Q: The target is a ChrR-like cupin domain-containing protein: MTTSEEIMAQYVATEARVDRMRDKYALEEGYISEDSSPWVPFVPNVFIKHLTFDVRGSSAANVLWVQEGGTLGRHRHRGPVSGYVLEGSWRYLEYDWVGKPGDFVRESPGRSHTLYSEHGMKTMFWLNGPLEFLDEEDRVMETVDVFWFIDHYENYCRENGLKSNERLYL

The starting antibody Fv is: VH: EVQLVQSGAEVKKPGASVKVSCKASGYTFTDYAIHWVRQAPGQGLEWIGGIILFYDETFYRRKFQGRVTMTADTSTSTVYMELSSLRSEDTAVYYCARSPLRSSRLSYWGQGTLVTVSS VL: DVQVTQSPSSLSASVGDRVTITCRSSESISKFFSLNPFSWYLHKPGKAPQLLIYEAKFLKSGVPDRFSGSGSGTDFTLTISSLQPEDFATYYCQQYDYQDSTFGQGTKVEIK

Structure prediction before any mutation:
């Protein structure tokens, strides 16, 4: 079989190849400080802090800030969503549970729901695929995907004299 | 617990000014807006304007433009409304109330401050 | 400025009655993702106004479910399904916007 020296040599060579691939193909590691991305108005009483735009993966990460009594209108996701509650509490009107600080929420694609927060909340979300906002007859009024989120962020920056933070883009 | 506590009743002569305070507690002061609403005797509710510290903005109903000024002291979490050139029809109970930043729905109200303008 | 017309200006009713109050706005506020910026308040003499319903239909926490709201566009309705003794008060609707707000004239609900 192989000696200890041959095994180590193979390991070093493998790591060197991996290092070269990472240096050539991987995106730069990112750090997004709390103050480096603004709260962008989304719908009345609801704000988004954009954290990551992943165009190739059709995904995004953001913090949703809902003020007291705020709602995010009836919508459905076409990909899986994960959430982690940072502050306050909220629920979907269609379900029995209430998200509280420290709770993790996993959402299956395809179900329609309406987000409500009686006292206000902040929750980090990892979103895959688009959201479809629905009218009273369940027709799609607006599709919100990663490109919509990018436009939302960049338009806000332009309108408010803010420099776009390129570290949000993967 | 969200609370808004207003200053006490005032009696003023026509032409004077009045400054009413509204001390907020139980929440992050700059995360919400404060609006002022009044009710004159025998009348309905009348919105005067609001202050949005998060955006450093104030908005006044056209009727009050030029006579009203809203300011805030973040160190004491207090909003002030000053109404100048007082007239007898400015006699009313003045309320402060909290709203979300981008809507004027008023979930929490102060106790009210009676301002009486009489010669 | 947006004008909001509330009717009736007053009504007399008995405990247990169904009460309906309407408001009409002079113009429709732009909907953003199907939101309706209308609220309803209850006001009793010597007390601050109390929010009952917001976004036309959502009940504020702690408000009894005999209160309900409906409507969209320019026409909005508050319904009390079975009037209780504590419901005799003046009711106001409000159309709200980012930089402006308008109350209706009020509806006084009196005991018959």
């Amino acid at each position: 079989m192989t000696t200890s020296e041959e095994i180590m040599a193979q390991y070093v060579a493998t790591e060197a190849r991996v290092d070269r691939m990472r240096d050539k193909y991987a995106l730069e590691e990112g750090y997004i400080s709390e103050d480096s991305s603004p709260w962008v108005p989304f719908v009345p009483n609801v704000f988004i802090k954009h954290l990551t735009f992943d165009v190739r993966g059709s995904s995004a990460a953001n913090v949703l800030w809902v003020q007291e009594g705020g709602t995010l209108g009836r919508h459905r996701h076409r990909g899986p969503v994960s959430g982690y509650v940072l502050e306050g509490s909220w629920r979907y009107l269609e379900y029995d549970w209430v998200g509280k600080p420290g709770d993790f929420v996993r959402e299956s694609p395809g179900r329609s729901h309406t987000l409500y927060s009686e006292h206000g909340m902040k929750t980090m979300f990892w979103l895959n695929g688009p959201l479809e906002f629905l009218d009273e007859e369940d027709r799609v009024m607006e599709t919100v995907d990663v490109f919509w989120f990018i436009d939302h962020y960049e338009n806000y920056c332009r309108e408010n004299g803010l420099k776009s933070n390129e570290r949000l883009y993967l | 617990e969200v609370q808004l506590v207003q200053s006490g009743a005032e009696v003023k002569k026509p032409g004077a000014s009045v400054k009413v305070s509204c001390k907020a507690s139980g929440y992050t002061f700059t995360d919400y807006a404060i609006h002022w609403v009044r009710q004159a005797p025998g009348q309905g509710l009348e919105w005067i304007g609001g202050i949005i510290l998060f955006y450093d903005e104030t908005f006044y109903r056209r009727k009050f433009q030029g006579r009203v000024t809203m300011t805030a002291d973040t160190s004491t979490s207090t909003v002030y409304m000053e109404l100048s050139s007082l007239r007898s029809e400015d006699t009313a109970v003045y309320y402060c109330a909290r709203s979300p930043l981008r809507s004027s729905r008023l979930s929490y109200w102060g106790q009210g401050t009676l301002v009486t303008v009489s010669s | 400025d947006v004008q909001v017309t509330q009717s009736p200006s007053s009504l007399s009713a008995s405990v247990g009655d169904r009460v309906t109050i309407t408001c009409r706005s002079s113009e429709s506020i732009s909907k953003f993702f199907s939101l309706n910026p209308f609220s309803w308040y209850l006001h009793k003499p010597g007390k601050a106004p109390q929010l009952l319903i917001y976004e036309a239909k959502f009940l504020k926490s702690g408000v009894p479910d005999r209160f309900s709201g409906s409507g969209s566009g320019t026409d909005f309705t508050l319904t009390i399904s079975s009037l209780q003794p504590e419901d005799f008060a003046t009711y106001y609707c409000q159309q709200y916007d980012y930089q402006d707000s308008t109350f209706g004239q009020g509806t006084k609900v009196e005991i018959k």

A: All structures and outcomes here are computed predictions, not measurements.

Q: Numbering sequentially along each chain, if we introduce heavy Y32S/L101F with light L35I, should we expect improvement?

A: No, expect a decline, so the starting design remains the parent sequence. The substitutions fall in CDR-H1, CDR-H3 and CDR-L1, but neither antibody is placed reliably on the target, so contacts cannot explain the result.

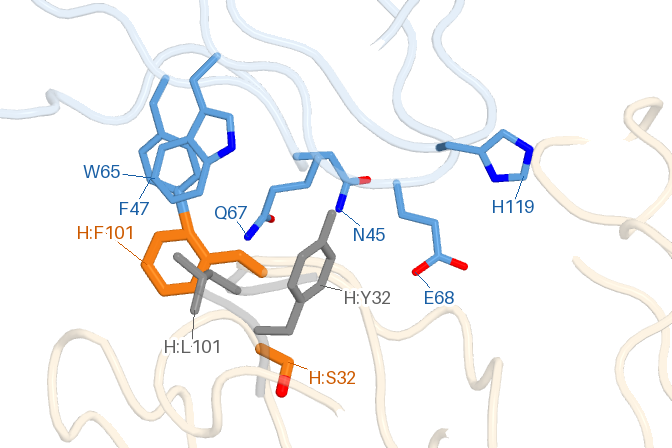
Heavy L101F/Y32S near target N45, F47, W65, Q67 and E68, with old side chains gray, new ones orange and target residues blue. Throughout, dashed lines are the polar contacts of just the one model drawn; the discussion ignores those that don't recur across predictions.

Q: Does light S34D do anything to binding at all?

A: Yes, it greatly strengthens predicted binding, and this variant becomes the parent sequence. The antibody now takes a defined position on the target. Yet light D34, in CDR-L1, makes no lasting contact, so no direct interaction accounts for the gain.

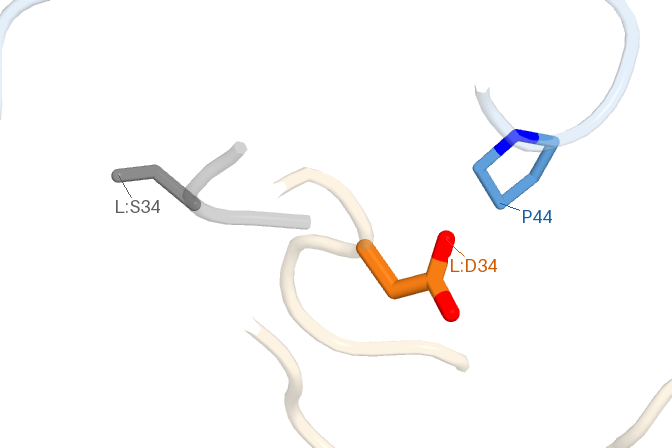
Light S34D near target P44, with the old binder laid onto the new pose.

Q: Would light F33L hurt the binder's grip?

A: No, the modelled grip improves, and the substitution is kept. Leucine rests against target V43, F133 and E142, just as phenylalanine does. The gains lie elsewhere: neighbouring light F32 reaches target F42 and W148, and heavy S103 hydrogen-bonds to target N45. The loops may be settling differently.

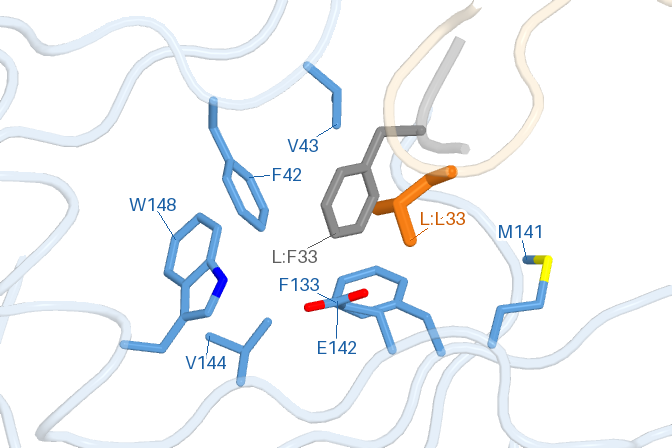
Light F33L among target F42, V43, F133, E142 and W148.

Q: Good or bad for binding: heavy P100S?

A: Very bad in the prediction, so proline stays. This CDR-H3 residue lies against target N45 and Q67, and with serine the antibody has no dependable placement. A small, flexible serine may supply neither proline's rigidity nor enough contact to compensate.

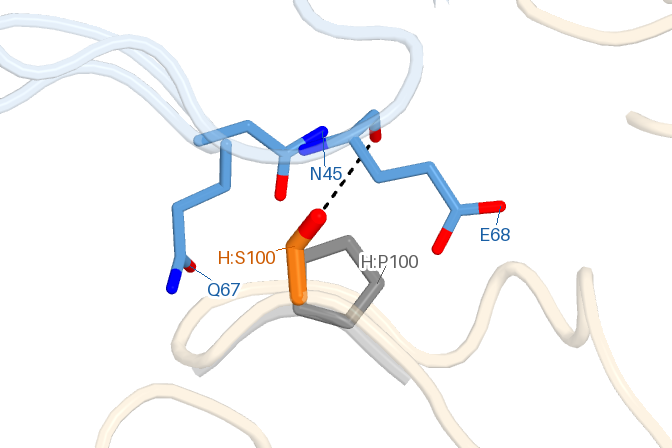
Heavy P100S beside target N45, Q67 and E68.

Q: Assess whether heavy Y55F damages binding.

A: It doesn't; predicted binding improves, and it joins the parent sequence. The CDR-H2 tyrosine only grazes target P41, F47 and Y156, whereas phenylalanine packs against F47. Removing the hydroxyl probably lets the ring sit better on this nonpolar surface. Heavy R98 also gains a salt bridge to target E68, heavy R102 trades target P41 for P44, and heavy R105 loses a hydrogen bond to the target G69 backbone.

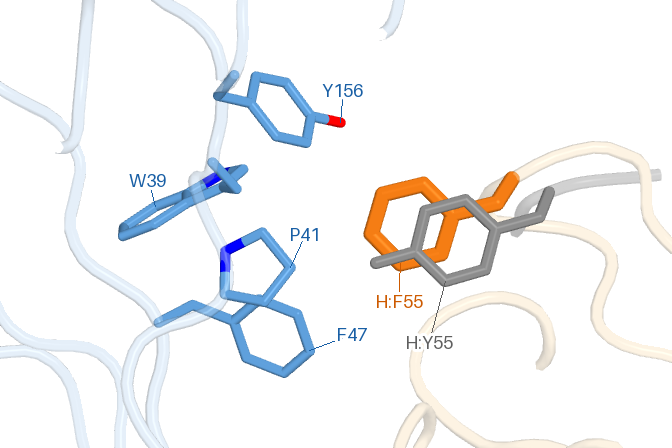
Heavy Y55F with target W39, P41, F47 and Y156.

Q: Classify binding with heavy P100N and light L33F/L35Y as increased, decreased or unchanged.

A: Increased, as computed, and all three carry forward. Heavy N100 keeps proline's contact with target Q67 and adds hydrogen bonds to target N45 and the E68 backbone, so an amide seems suited to this polar patch. Light F33 touches target E142 as well as V43 and F133, while light Y35 takes over leucine's contact with target P44. Light K60 replaces heavy R98 in a salt bridge to target E68. No single substitution can take the credit.

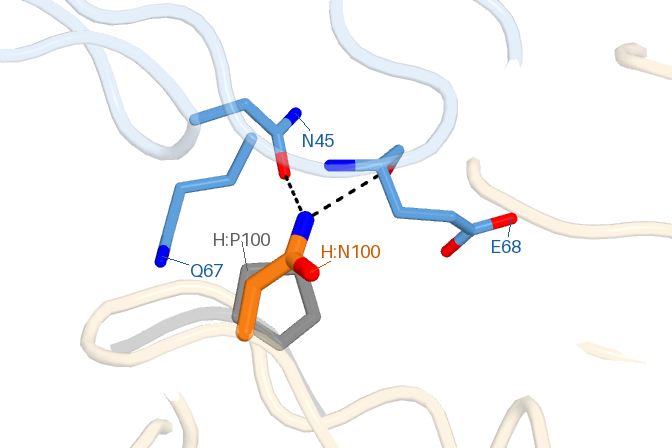
Heavy P100N beside target N45, Q67 and E68.

Q: If we introduce heavy F54M/N100P with light F32D, should the binder improve?

A: No, expect a decline, and the parent sequence stands. In CDR-H2, heavy F54 spans target W39 and W65, but methionine reaches only W65. Proline gives up both hydrogen bonds of heavy N100, and light D32 loses phenylalanine's faint touch on target E142. Any of these losses could contribute.

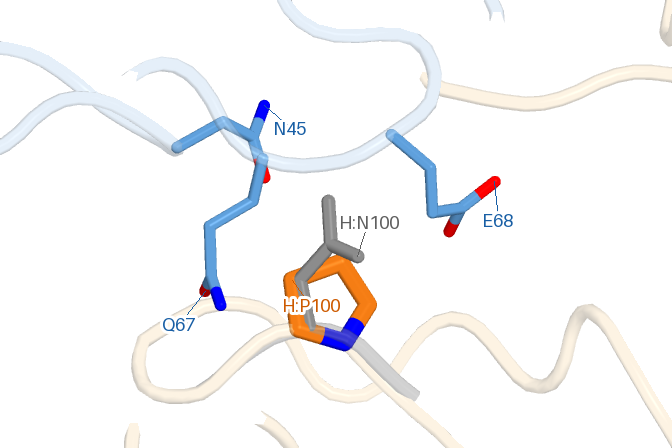
Heavy N100P beside target N45, Q67 and E68.

Q: Does heavy Y32D affect binding at all?

A: Yes, it sharply weakens predicted binding and is dropped. The tyrosine lies against target Q67 and E68 and hydrogen-bonds to the E68 backbone. With aspartate, no reliable arrangement emerges. Losing the ring while bringing a negative charge toward a glutamate is a plausible cause.

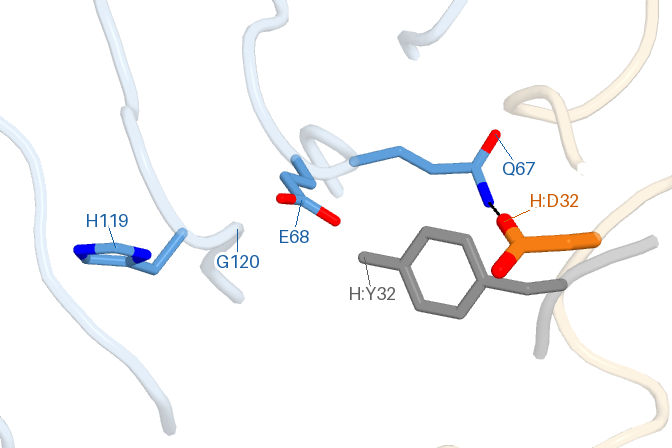
Heavy Y32D with target Q67, E68, H119 and G120.

Q: Would heavy Y32N/S103I/R105N hurt the grip on the target?

A: Yes, the modelled grip is far weaker, so none is kept. Heavy N32 merely brushes target Q67. Heavy I103 contacts target P44 and N45 but lacks serine's hydrogen bond to N45. Heavy N105 loses arginine's salt bridge to target E68 and its hydrogen bonds to target N45 and the E68 backbone. Heavy R98 and Y108 pick up bonds to target E68, apparently too little to repair this polar network.

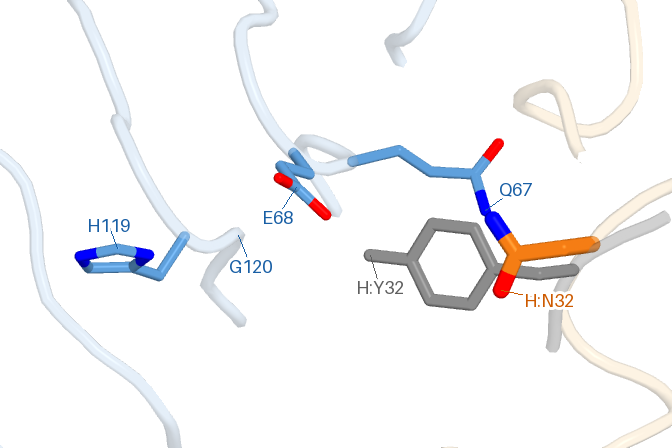
Heavy Y32N with target Q67, E68, H119 and G120.

Q: Good or bad: heavy Y32T/L101M with light D34Y?

A: Bad, by a large predicted margin, leaving the parent sequence unchanged. Threonine holds none of heavy Y32's contacts. Heavy M101 retains target F47 and W65 and its backbone hydrogen bond to target Q67, but loses leucine's packing on Q67. Light Y34 removes a negative charge near target E136 and contacts target L72 and G73, which looks helpful. However, the antibody shifts and heavy R105 loses its salt bridge to target E68, so the causes cannot be separated.

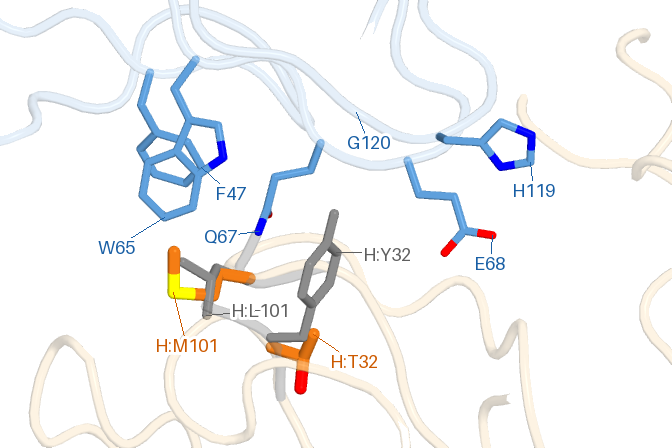
Heavy L101M/Y32T with target F47, W65, Q67 and E68.

Q: Assess whether heavy S103Y damages binding.

A: It does; predicted binding suffers badly, and serine stays. Tyrosine still meets target P44, but the hydrogen bond to target N45 disappears, as does the salt bridge from light K60 to target E68. Tyrosine's hydroxyl probably sits too far from the backbone to stand in for serine's.

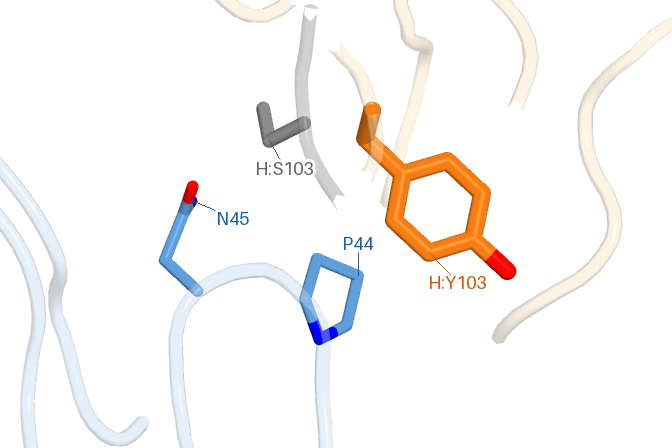
Heavy S103Y beside target P44 and N45.

Q: How would you classify the effect of heavy R102L on binding?

A: Essentially unchanged in the prediction, so the parent sequence keeps arginine. Arginine lies along target P41, P44 and F47, and leucine retains P41 and F47. This suggests the nonpolar patch uses arginine's hydrocarbon stem more than its charge.

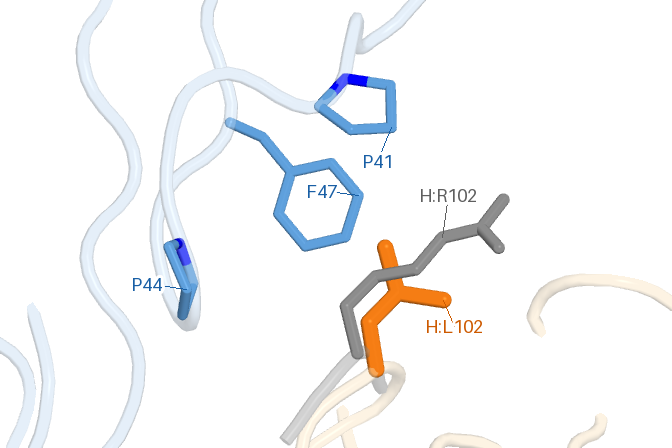
Heavy R102L with target P41, P44 and F47.

Q: Should we expect heavy N100Y to improve the binder?

A: No, expect a steep decline, so asparagine remains. It fits among target N45, Q67 and E68 with two hydrogen bonds, while the tyrosine variant cannot be placed with confidence. The ring may be too bulky for a space that accepts proline or asparagine.

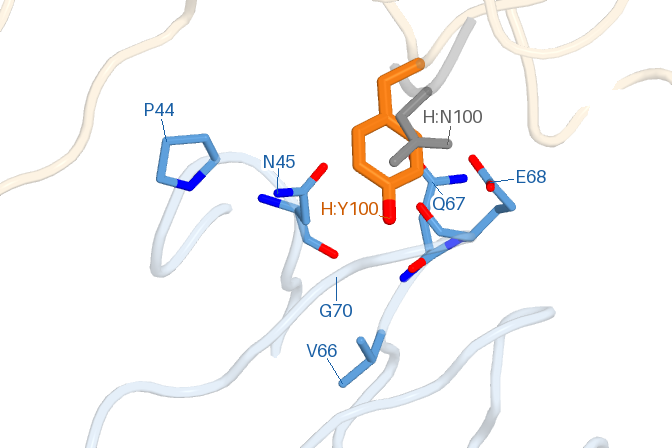
Heavy N100Y laid onto the earlier design's pose, near target N45, V66, Q67 and E68.

Q: Does heavy Y32N/R102Y/S107D do anything to binding?

A: Yes, it weakens predicted binding and is set aside. Heavy N32 only skims target Q67, while heavy Y102 keeps target P41 and F47 but loses P44. Heavy D107 replaces serine's hydrogen bond to target E68 with a like charge, and E68 loses its salt bridges to heavy R105 and light K60. Repulsion may contribute, though it is not isolated here.

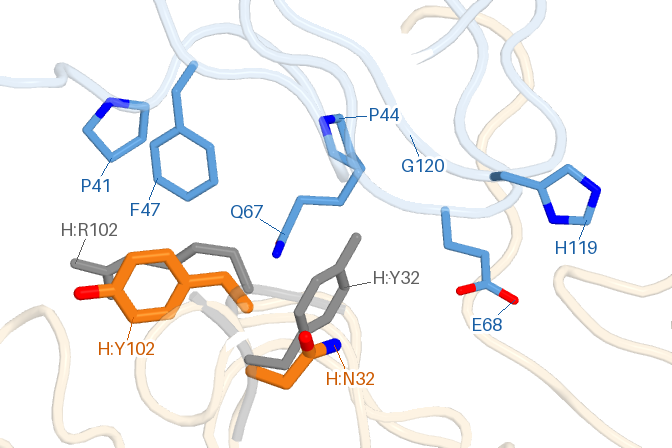
Heavy R102Y/Y32N with target P41, P44, F47, Q67 and E68.

Q: Which variant ranks highest overall?

A: The one with heavy Y55F/P100N and light S34D/L35Y, with light F33 back as it began. Its interface is confidently modelled, and it is predicted to bind far better than the start: VH: EVQLVQSGAEVKKPGASVKVSCKASGYTFTDYAIHWVRQAPGQGLEWIGGIILFFDETFYRRKFQGRVTMTADTSTSTVYMELSSLRSEDTAVYYCARSNLRSSRLSYWGQGTLVTVSS VL: DVQVTQSPSSLSASVGDRVTITCRSSESISKFFDYNPFSWYLHKPGKAPQLLIYEAKFLKSGVPDRFSGSGSGTDFTLTISSLQPEDFATYYCQQYDYQDSTFGQGTKVEIK

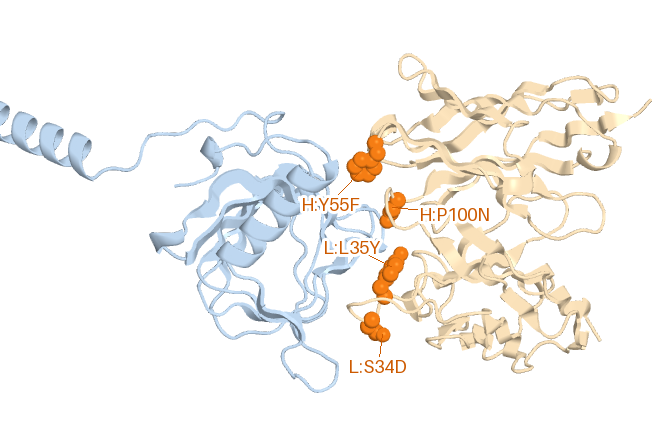
The whole final complex, target pale blue and binder pale orange, with side chains that differ from the start as orange spheres.

Q: What does this target want from a binder?

A: The predictions favor a polar network around target N45, Q67 and E68: tyrosine at heavy 32, asparagine at heavy 100, small hydroxyl side chains at heavy 103 and 107, and positive charges at heavy 105 and light 60.

They also favor nonpolar packing around it. Heavy F54, F55 and L101 cover target W39, F47 and W65, while light F33 and Y35 cover target V43, F133 and P44. Leucine also serves at light 33 and heavy 102. Aspartate is strongly preferred to serine at light 34, for reasons the contacts leave open.

They disfavor serine or tyrosine at heavy 100, tyrosine at heavy 103 and aspartate at heavy 32. Less certainly, they argue against other small residues at heavy 32 and further negative charge beside target E68.